User: How does a small helical protein grip a surface where oily and aromatic side chains lie beside charged ones? The target is an HTH LytTR-type domain-containing protein from Bacillales, possibly just one domain of it.

Target: MENIDIPKKILNQYATILEDWVPKDASIAIAVSDRYIYYDPGMHDIHLKEGQHIQTGSIAEATIKGRRKVEVVMDNTLYGMSYFGIGYPIDVKGEPGALIIILPPNFHVLKKDQLQFLTGKRDDEWFPIPINEVTYIESLHKKTWFYTSGEQYNISFTLKDLHLRLPKVFLRIHRSYIINMSCIEKISRDFSSNLVITLIDGTELPVSQTYLNEVRSLLGF

Starting minibinder, 89 residues: SELAQILTPIFILLDMAQIYNPAIDDEEVDKLDDELTDIFQNDLNEDKALEVLEKMKELGKKEDFDPKGYIEQLDKYTEIVEKLKEENQ

Structure prediction before any mutation:
């Protein structure tokens, strides 16, 4: 297959929408037929390379085969980070293609399904807890736990599922932690220069390197 | 096609509006997304694209949403599609 080189012309045509509307730290990729022809990494770098074949099960493959928009929320097991990916169908000189935008996972578009309560299990009883009373959520030993002021509950949703449905005030800071930003007391560094978030109840939670740039961007520091 | 190329930024704008405006009517966004998909897949038609752009403007004219010049950007895309339509006359 001949090399199809479209990046500058198409990127110039899309420059306004990409610069003004898409977050500056998004990753942008273009795939045509079976290969990536352009990759500009942002904060959520998934380490694509120009000329690389598209993988089975990828956003690029689904977009090209379906010739329609594809949205995916991926956990960090495939590329070492969580992300929200959108593939847009394009047509390049008669060849099917995809324009792919990789965004932080908290940019998902499922706003109508936002949870108002988390129903937690404690002592074989179920408690519907208003979402604004939740301080943080933890994945531990393949179970999901959420916390209020002094109480712990088990919930059957995963952090991935919750991240899709939680209000934007909830921020994923680590593969194992989602926090309520309203409950942050302070942010500091440990002796290794890793960020630590202290919640108003005194709980200290680490920010992993994968989430560092997103956390700093959203909190403005 | 030149129309197919402009549909991509229109798709993106619709999604970014949905992301930035939590009060947006998600059902109307889904309908507009389906209309854009049909134009792209089945019938590259400037009149249909202009109808979608007008519906997107109406969606944004609900009183609380123009934080990044959404209407202005839609007007620019409308002008581009109108020029493409005139070239086909």
């Amino acid at each position: 297959m001949e090399n199809i080189d479209i990046p500058k012309k198409i990127l110039n045509q899309y420059a306004t929408i990409l610069e003004d509307w898409v977050p500056k730290d998004a990753s942008i990729a273009i795939a045509v037929s079976d290969r990536y022809i352009y990759y500009d990494p942002g904060m959520h770098d998934i380490h694509l390379k120009e000329g690389q074949h598209i993988q089975t099960g990828s956003i690029a493959e689904a977009t090209i085969k379906g010739r329609r928009k594809v949205e995916v929320v991926m956990d960090n097991t495939l590329y070492g980070m969580s992300y929200f990916g959108i593939g847009y169908p394009i047509d390049v000189k008669g060849e099917p293609g995809a324009l792919i935008i990789i965004l932080p996972p908290n940019f998902h578009v499922l706003k109508k399904d936002q949870l108002q309560f988390l129903t937690g299990k404690r002592d074989d009883e179920w408690f519907p807890i208003p979402i604004n009373e939740v301080t943080y959520i933890e994945s531990l030993h393949k179970k999901t736990w959420f916390y209020t002021s002094g109480e712990q509950y088990n919930i059957s949703f995963t952090l991935k599922d919750l991240h899709l449905r939680l209000p934007k005030v909830f921020l994923r800071i680590h593969r194992s932690y989602i926090i309520n930003m309203s409950c942050i007391e302070k942010i500091s560094r440990d002796f290794s220069s890793n960020l630590v978030i202290t919640l108003i109840d005194g709980t200290e939670l680490p920010v992993s390197q994968t989430y560092l740039n997103e956390v700093r961007s959203l909190l403005g520091f | 096609s030149e129309l197919a190329q402009i549909l991509t930024p229109i798709f993106i704008l619709l999604d970014m509006a949905q992301i930035y405006n939590p009060a947006i009517d998600d059902e109307e966004v889904d309908k507009l997304d389906d209309e854009l998909t049909d134009i792209f897949q089945n019938d590259l038609n400037e009149d249909k694209a202009l109808e979608v752009l007008e519906k997107m403007k109406e969606l944004g004219k609900k009183e609380d949403f123009d934080p990044k010049g959404y209407i202005e950007q839609l007007d620019k895309y409308t002008e581009i599609v109108e020029k493409l339509k005139e070239e086909n006359q």

Model: It has to cover the nonpolar groups while leaving charges with water or a partner. Here binder helix 1 lies along target Y14, I17, W21 and Y88, and helix 2 reaches target R67, R68 and K69. Every structure and outcome here is computed, with nothing measured in a lab. Each mutant is made from and compared with the baseline, the best design so far.

User: Binder P9 rests on target Y14 and I17. Would P to I at position 9 be expected to raise or lower binding?

Model: Neither; predicted binding is about unchanged, and the baseline stays. I9 touches the same two residues, suggesting that one nonpolar contact simply substitutes for another.

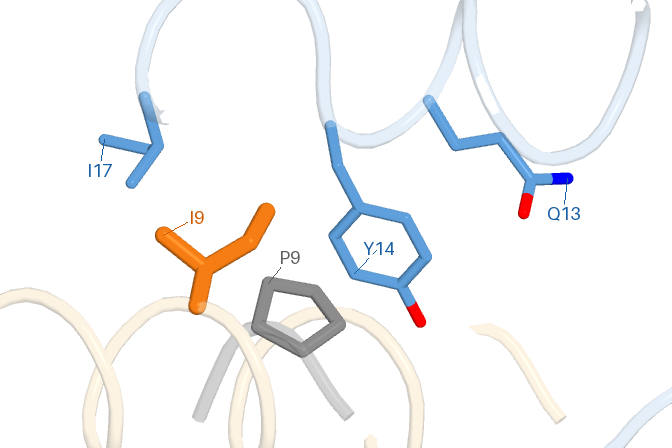
P to I at position 9, with the old side chain gray, the new one orange, and target Q13, Y14 and I17 blue. Dashes in these pictures mark polar contacts in a single prediction; a bond that most other predictions lack is treated as absent in the text.

User: Binder F11 lies against target Y88. Would F to M at position 11 make binding worse or better?

Model: Better, by prediction, so this becomes the baseline. M11 keeps target Y88 and adds P89, perhaps because a flexible chain follows the surface more closely than a rigid ring.

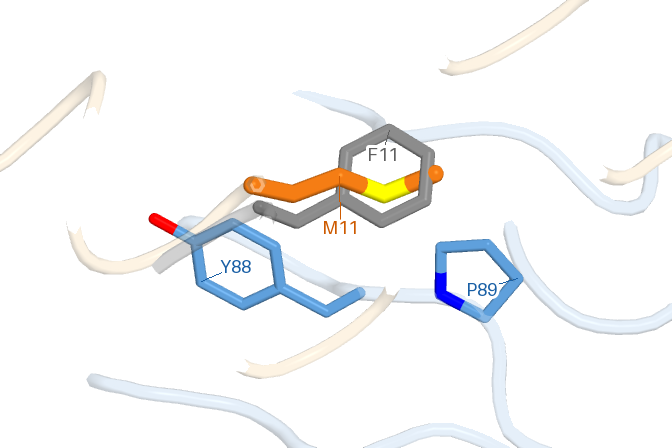
F to M at position 11, beside target Y88 and P89.

User: Binder I12 touches target I17 and Y88, L13 touches target I17 and W21, and D33 pairs with target K69. Is the mutant with I to K at position 12, L to M at 13 and D to Q at 33 a better binder?

Model: No, it is predicted to be far poorer, and no reliable bound arrangement emerges. Burying lysine's charge among nonpolar residues is a plausible cause, but the three effects cannot be separated.

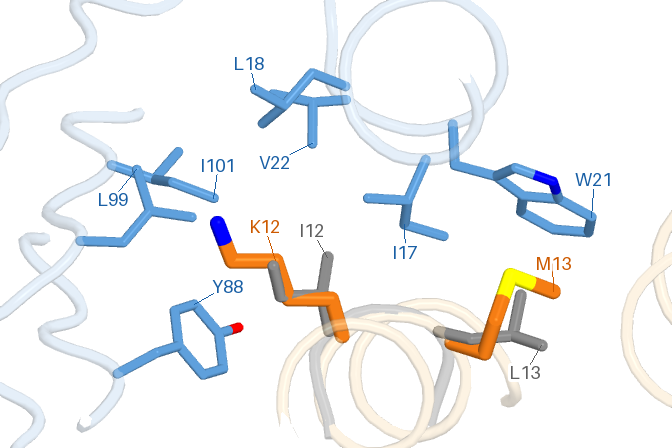
I to K at position 12 and L to M at 13, laid onto the baseline pose near target I17, W21 and Y88.

User: Binder D15 forms a salt bridge with target K69 and a hydrogen bond with Y88, close to the like charge of E71. Should D to R at position 15 raise or lower binding?

Model: Neither, in the prediction, so D15 stays. R15 pairs with target E71 but sits near K69, apparently trading one attraction and repulsion for another.

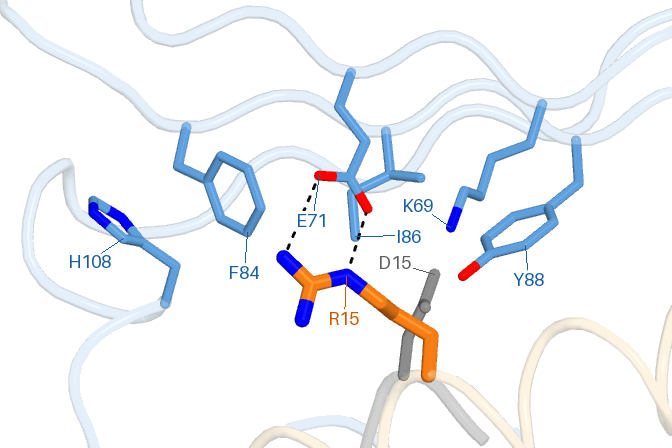
D to R at position 15, near target K69, E71 and Y88.

User: Binder T8 touches target Y14 and I90 and hydrogen-bonds to the P89 backbone. Binder Y20 contacts target W21, while A23 has no steady partner. Would T to M at position 8, Y to W at 20 and A to E at 23 be worse or better?

Model: Worse for predicted binding. M8 touches target Y14, Y88 and P89 without the hydrogen bond. W20 still bonds to the target W21 backbone but leans on P23 and F107 instead. Either change could contribute.

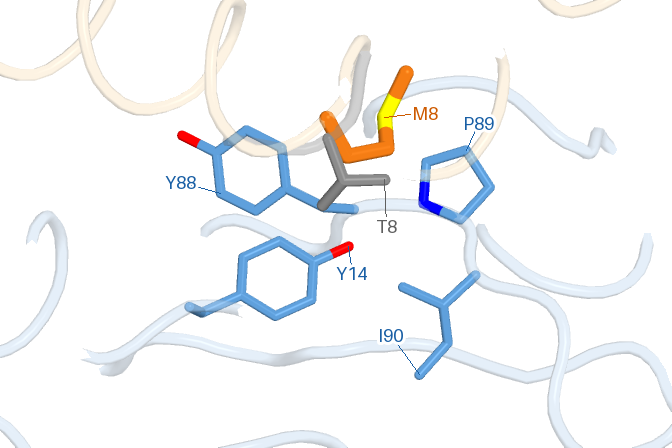
T to M at position 8, among target Y14, Y88, P89 and I90.

User: Binder P9 and L13 cover target Y14, I17 and W21, and P22 makes no lasting contact. Does P to Q at position 9, with L to I at 13 and P to D at 22, give a better binder?

Model: No, a poorer one is predicted. Q9 gains a hydrogen bond to the target Q13 backbone, but the binder shifts and its M16 leaves target V22. The new seating may fit less well.

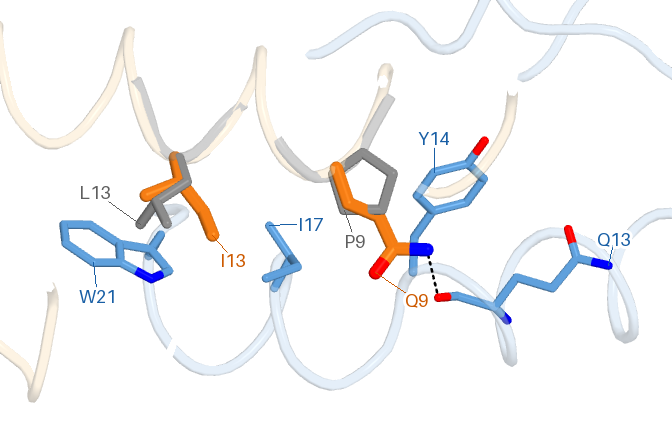
P to Q at position 9 and L to I at 13 near target Q13, I17 and W21, with the old binder laid onto the new pose.

User: With M11 in the binder, P9 still meets target Y14 and I17. Would P to I at position 9 now raise or lower binding?

Model: Neither; computed binding is again similar, and the baseline holds. I9 has the same partners, so it seems to add little.

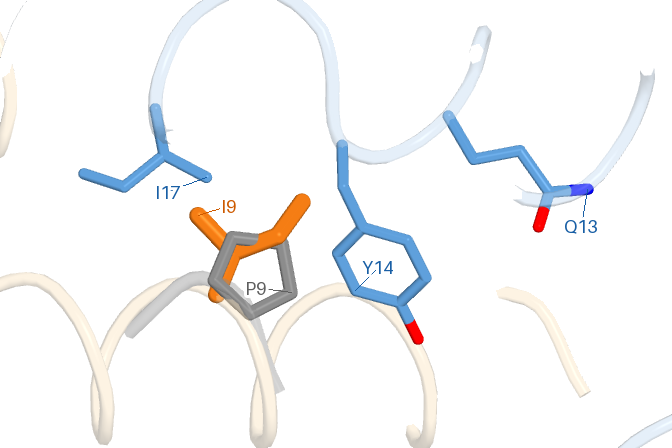
P to I at position 9 near target Y14 and I17, with the old binder laid onto the new pose.

User: Binder T8 contacts target Y14, P89 and I90, K68 rests on target W21, and Y77 grazes target I17. Would T to F at position 8, K to L at 68 and Y to I at 77 make binding worse or better?

Model: Worse, as modelled. F8 reaches target I10 and L99, L68 stays on target W21, and I77 meets target I17. However, the hydrogen bond from position 8 disappears, and binder P9, I12 and M16 lose contacts. The ring may prop helix 1 away.

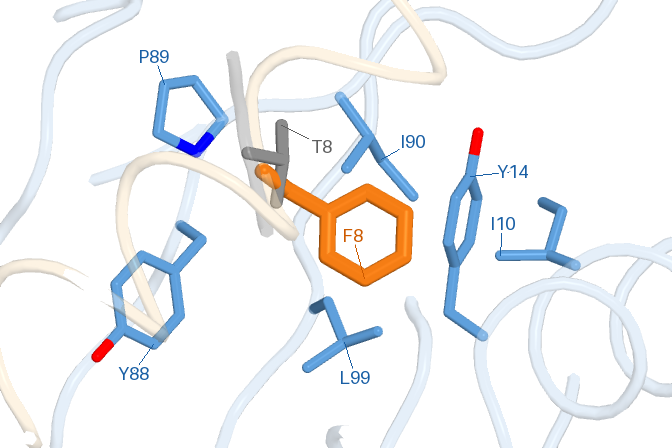
T to F at position 8, among target I10, Y14, I90 and L99.

User: Binder L13 sits against target I17 and W21. Is the version with only L to I at position 13 a better binder?

Model: No, it is predicted to be poorer. I13 keeps both partners, so the contacts do not explain it. Branching nearer the backbone may suit this spot less well.

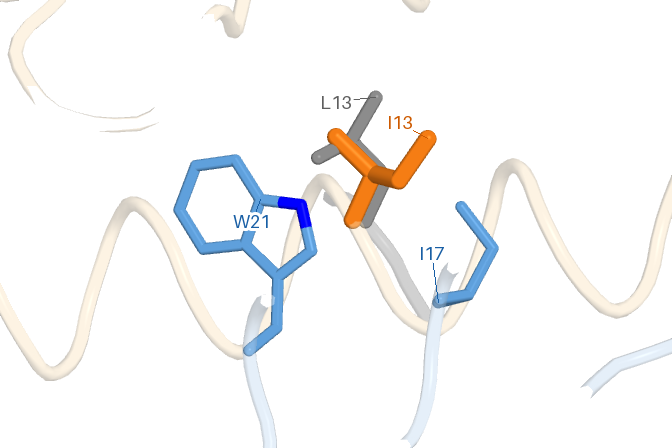
L to I at position 13, against target I17 and W21.

User: Binder I12 and L13 span target I17, W21 and Y88, and D26 touches target L110 and K111. Would I to V at position 12, L to K at 13 and D to E at 26 raise or lower binding?

Model: Lower it greatly, the prediction says. V12 and K13 keep their partners and E26 pairs with target K112, but binder M16 loses target V22. Placing a charge against target I17 and W21 is probably costly.

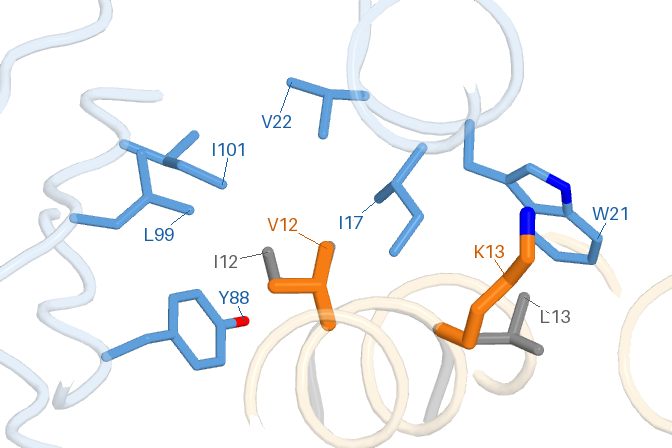
I to V at position 12 and L to K at 13, near target I17, W21 and Y88.

User: Binder Q18 skims target V109 and L110, K68 lies on target W21, and Q73 brushes target T16 and W21. Would Q to F at position 18, K to M at 68 and Q to Y at 73 be worse or better?

Model: Worse for expected binding. F18 finds no steady partner, M68 keeps target W21, and Y73 contacts target T16, D20 and W21. Binder Y20 loses its packing and hydrogen bond with target W21, which may outweigh the gains.

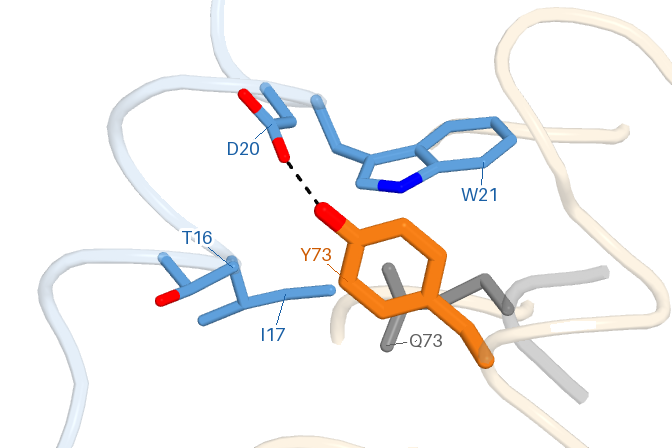
Q to Y at position 73, beside target T16, D20 and W21.

User: Binder I12 meets target I17 and Y88, while K68 and, faintly, Q73 touch target W21. Does I to F at position 12, with K to L at 68 and Q to F at 73, give a better binder?

Model: No, a far poorer one by prediction. F12 adds target L18, V22 and I101, L68 keeps target W21, and F73 meets target T16 and I17. Yet binder P9 loses target I17 and binder M16 loses target V22, suggesting crowding.

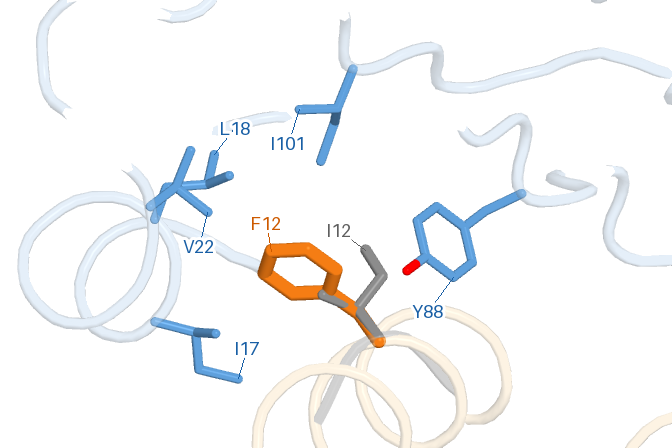
I to F at position 12 near target I17, V22 and Y88, with the old binder laid onto the new pose.

User: Binder L13 and K68 share target W21, and F40 covers target R67, P89 and I90. Would L to F at position 13, F to W at 40 and K to E at 68 make binding worse or better?

Model: Worse, as computed. F13 and W40 retain their partners, but E68 hardly reaches target W21, and binder P9, M11 and Y70 each lose a contact. Looser packing may be responsible, though no single replacement can be blamed.

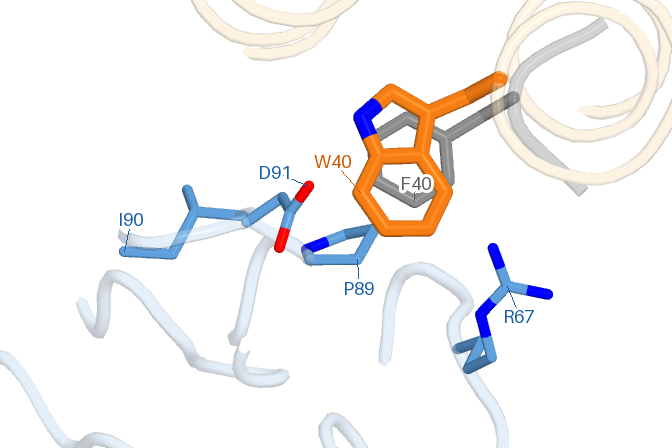
F to W at position 40, near target R67, P89 and I90.

User: Binder I12 touches target I17 and Y88, and both K68 and Y70 lean on target W21. Should I to V at position 12, K to M at 68 and Y to T at 70 raise or lower binding?

Model: Neither; predicted binding is comparable, and the baseline stays. All three keep those contacts. Valine thus seems tolerable at 12, which points toward K13 in the earlier valine mutant's large drop.

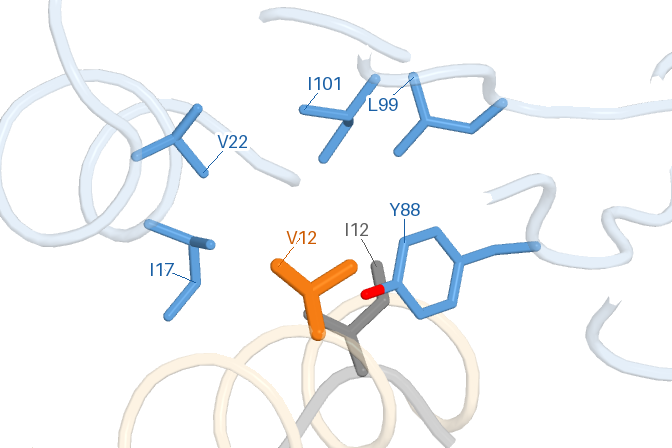
I to V at position 12, near target I17, Y88 and I101.

User: Is the version with only I to W at position 12, where isoleucine meets target I17 and Y88, a better binder?

Model: No, it is predicted to be far poorer. W12 adds target V22 and I101, but binder P9 and M16 lose the same contacts as in the F12 mutant. This isolated replacement suggests that a large ring here displaces its neighbours.

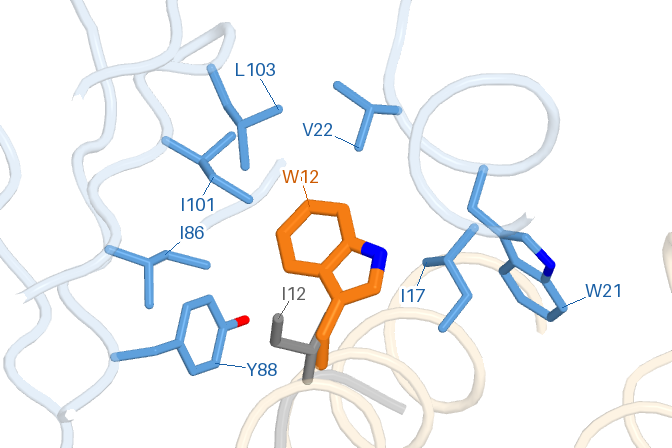
I to W at position 12, among target I17, V22, Y88 and I101.

User: Binder P9 touches target Y14 and I17, D15 bonds with target K69 and Y88, and M16 rests on target W21 and V22. Would P to I at position 9, D to S at 15 and M to F at 16 be worse or better?

Model: Better for predicted binding, making this the baseline. I9 keeps its partners, S15 hydrogen-bonds to target K69 and Y88, and F16 holds target W21 and V22 while adding I101 and L103. Fuller packing and less repulsion from target E71 may both help. I9 alone changes little, and neither S15 nor F16 is isolated.

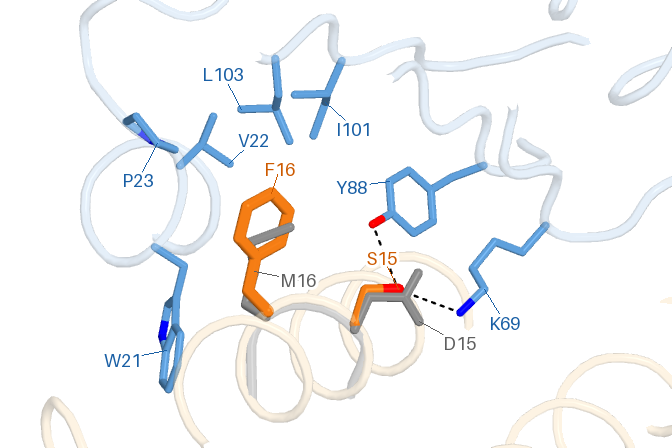
M to F at position 16 and D to S at 15 near target W21, K69, Y88, I101 and L103, with the old binder laid onto the new pose.

User: Which design is best overall?

Model: That one, carrying I9, M11, S15 and F16. It is predicted to bind far better than the start, with a confidently modelled interface.

Final design: SELAQILTIIMILLSFAQIYNPAIDDEEVDKLDDELTDIFQNDLNEDKALEVLEKMKELGKKEDFDPKGYIEQLDKYTEIVEKLKEENQ

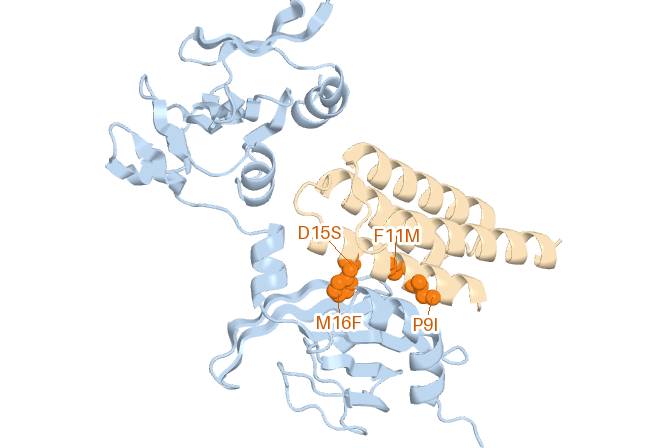
The final complex, with the target pale blue, the binder pale orange and side chains that differ from the start as orange spheres.

User: What does this target want from a binder?

Model: The predictions favor a helix with a carefully sized nonpolar face: methionine at 11 against target Y88 and P89, isoleucine or perhaps valine at 12 against I17 and Y88, and leucine at 13 against I17 and W21. Phenylalanine at 16, reaching target I101 and L103, is favored together with a small hydrogen-bonding serine at 15. Position 9 accepts proline or isoleucine.

Around that face, the favored design keeps the hydrogen bonds from binder T8 and Y20 to the target backbone, F40 on target P89 and I90, and acidic D33 and D34 opposite target K69 and R68. The predictions argue against large rings at 12, isoleucine at 13 and, from combined replacements only, lysine at either. They also warn against added bulk that gains contacts while costing neighbouring residues theirs.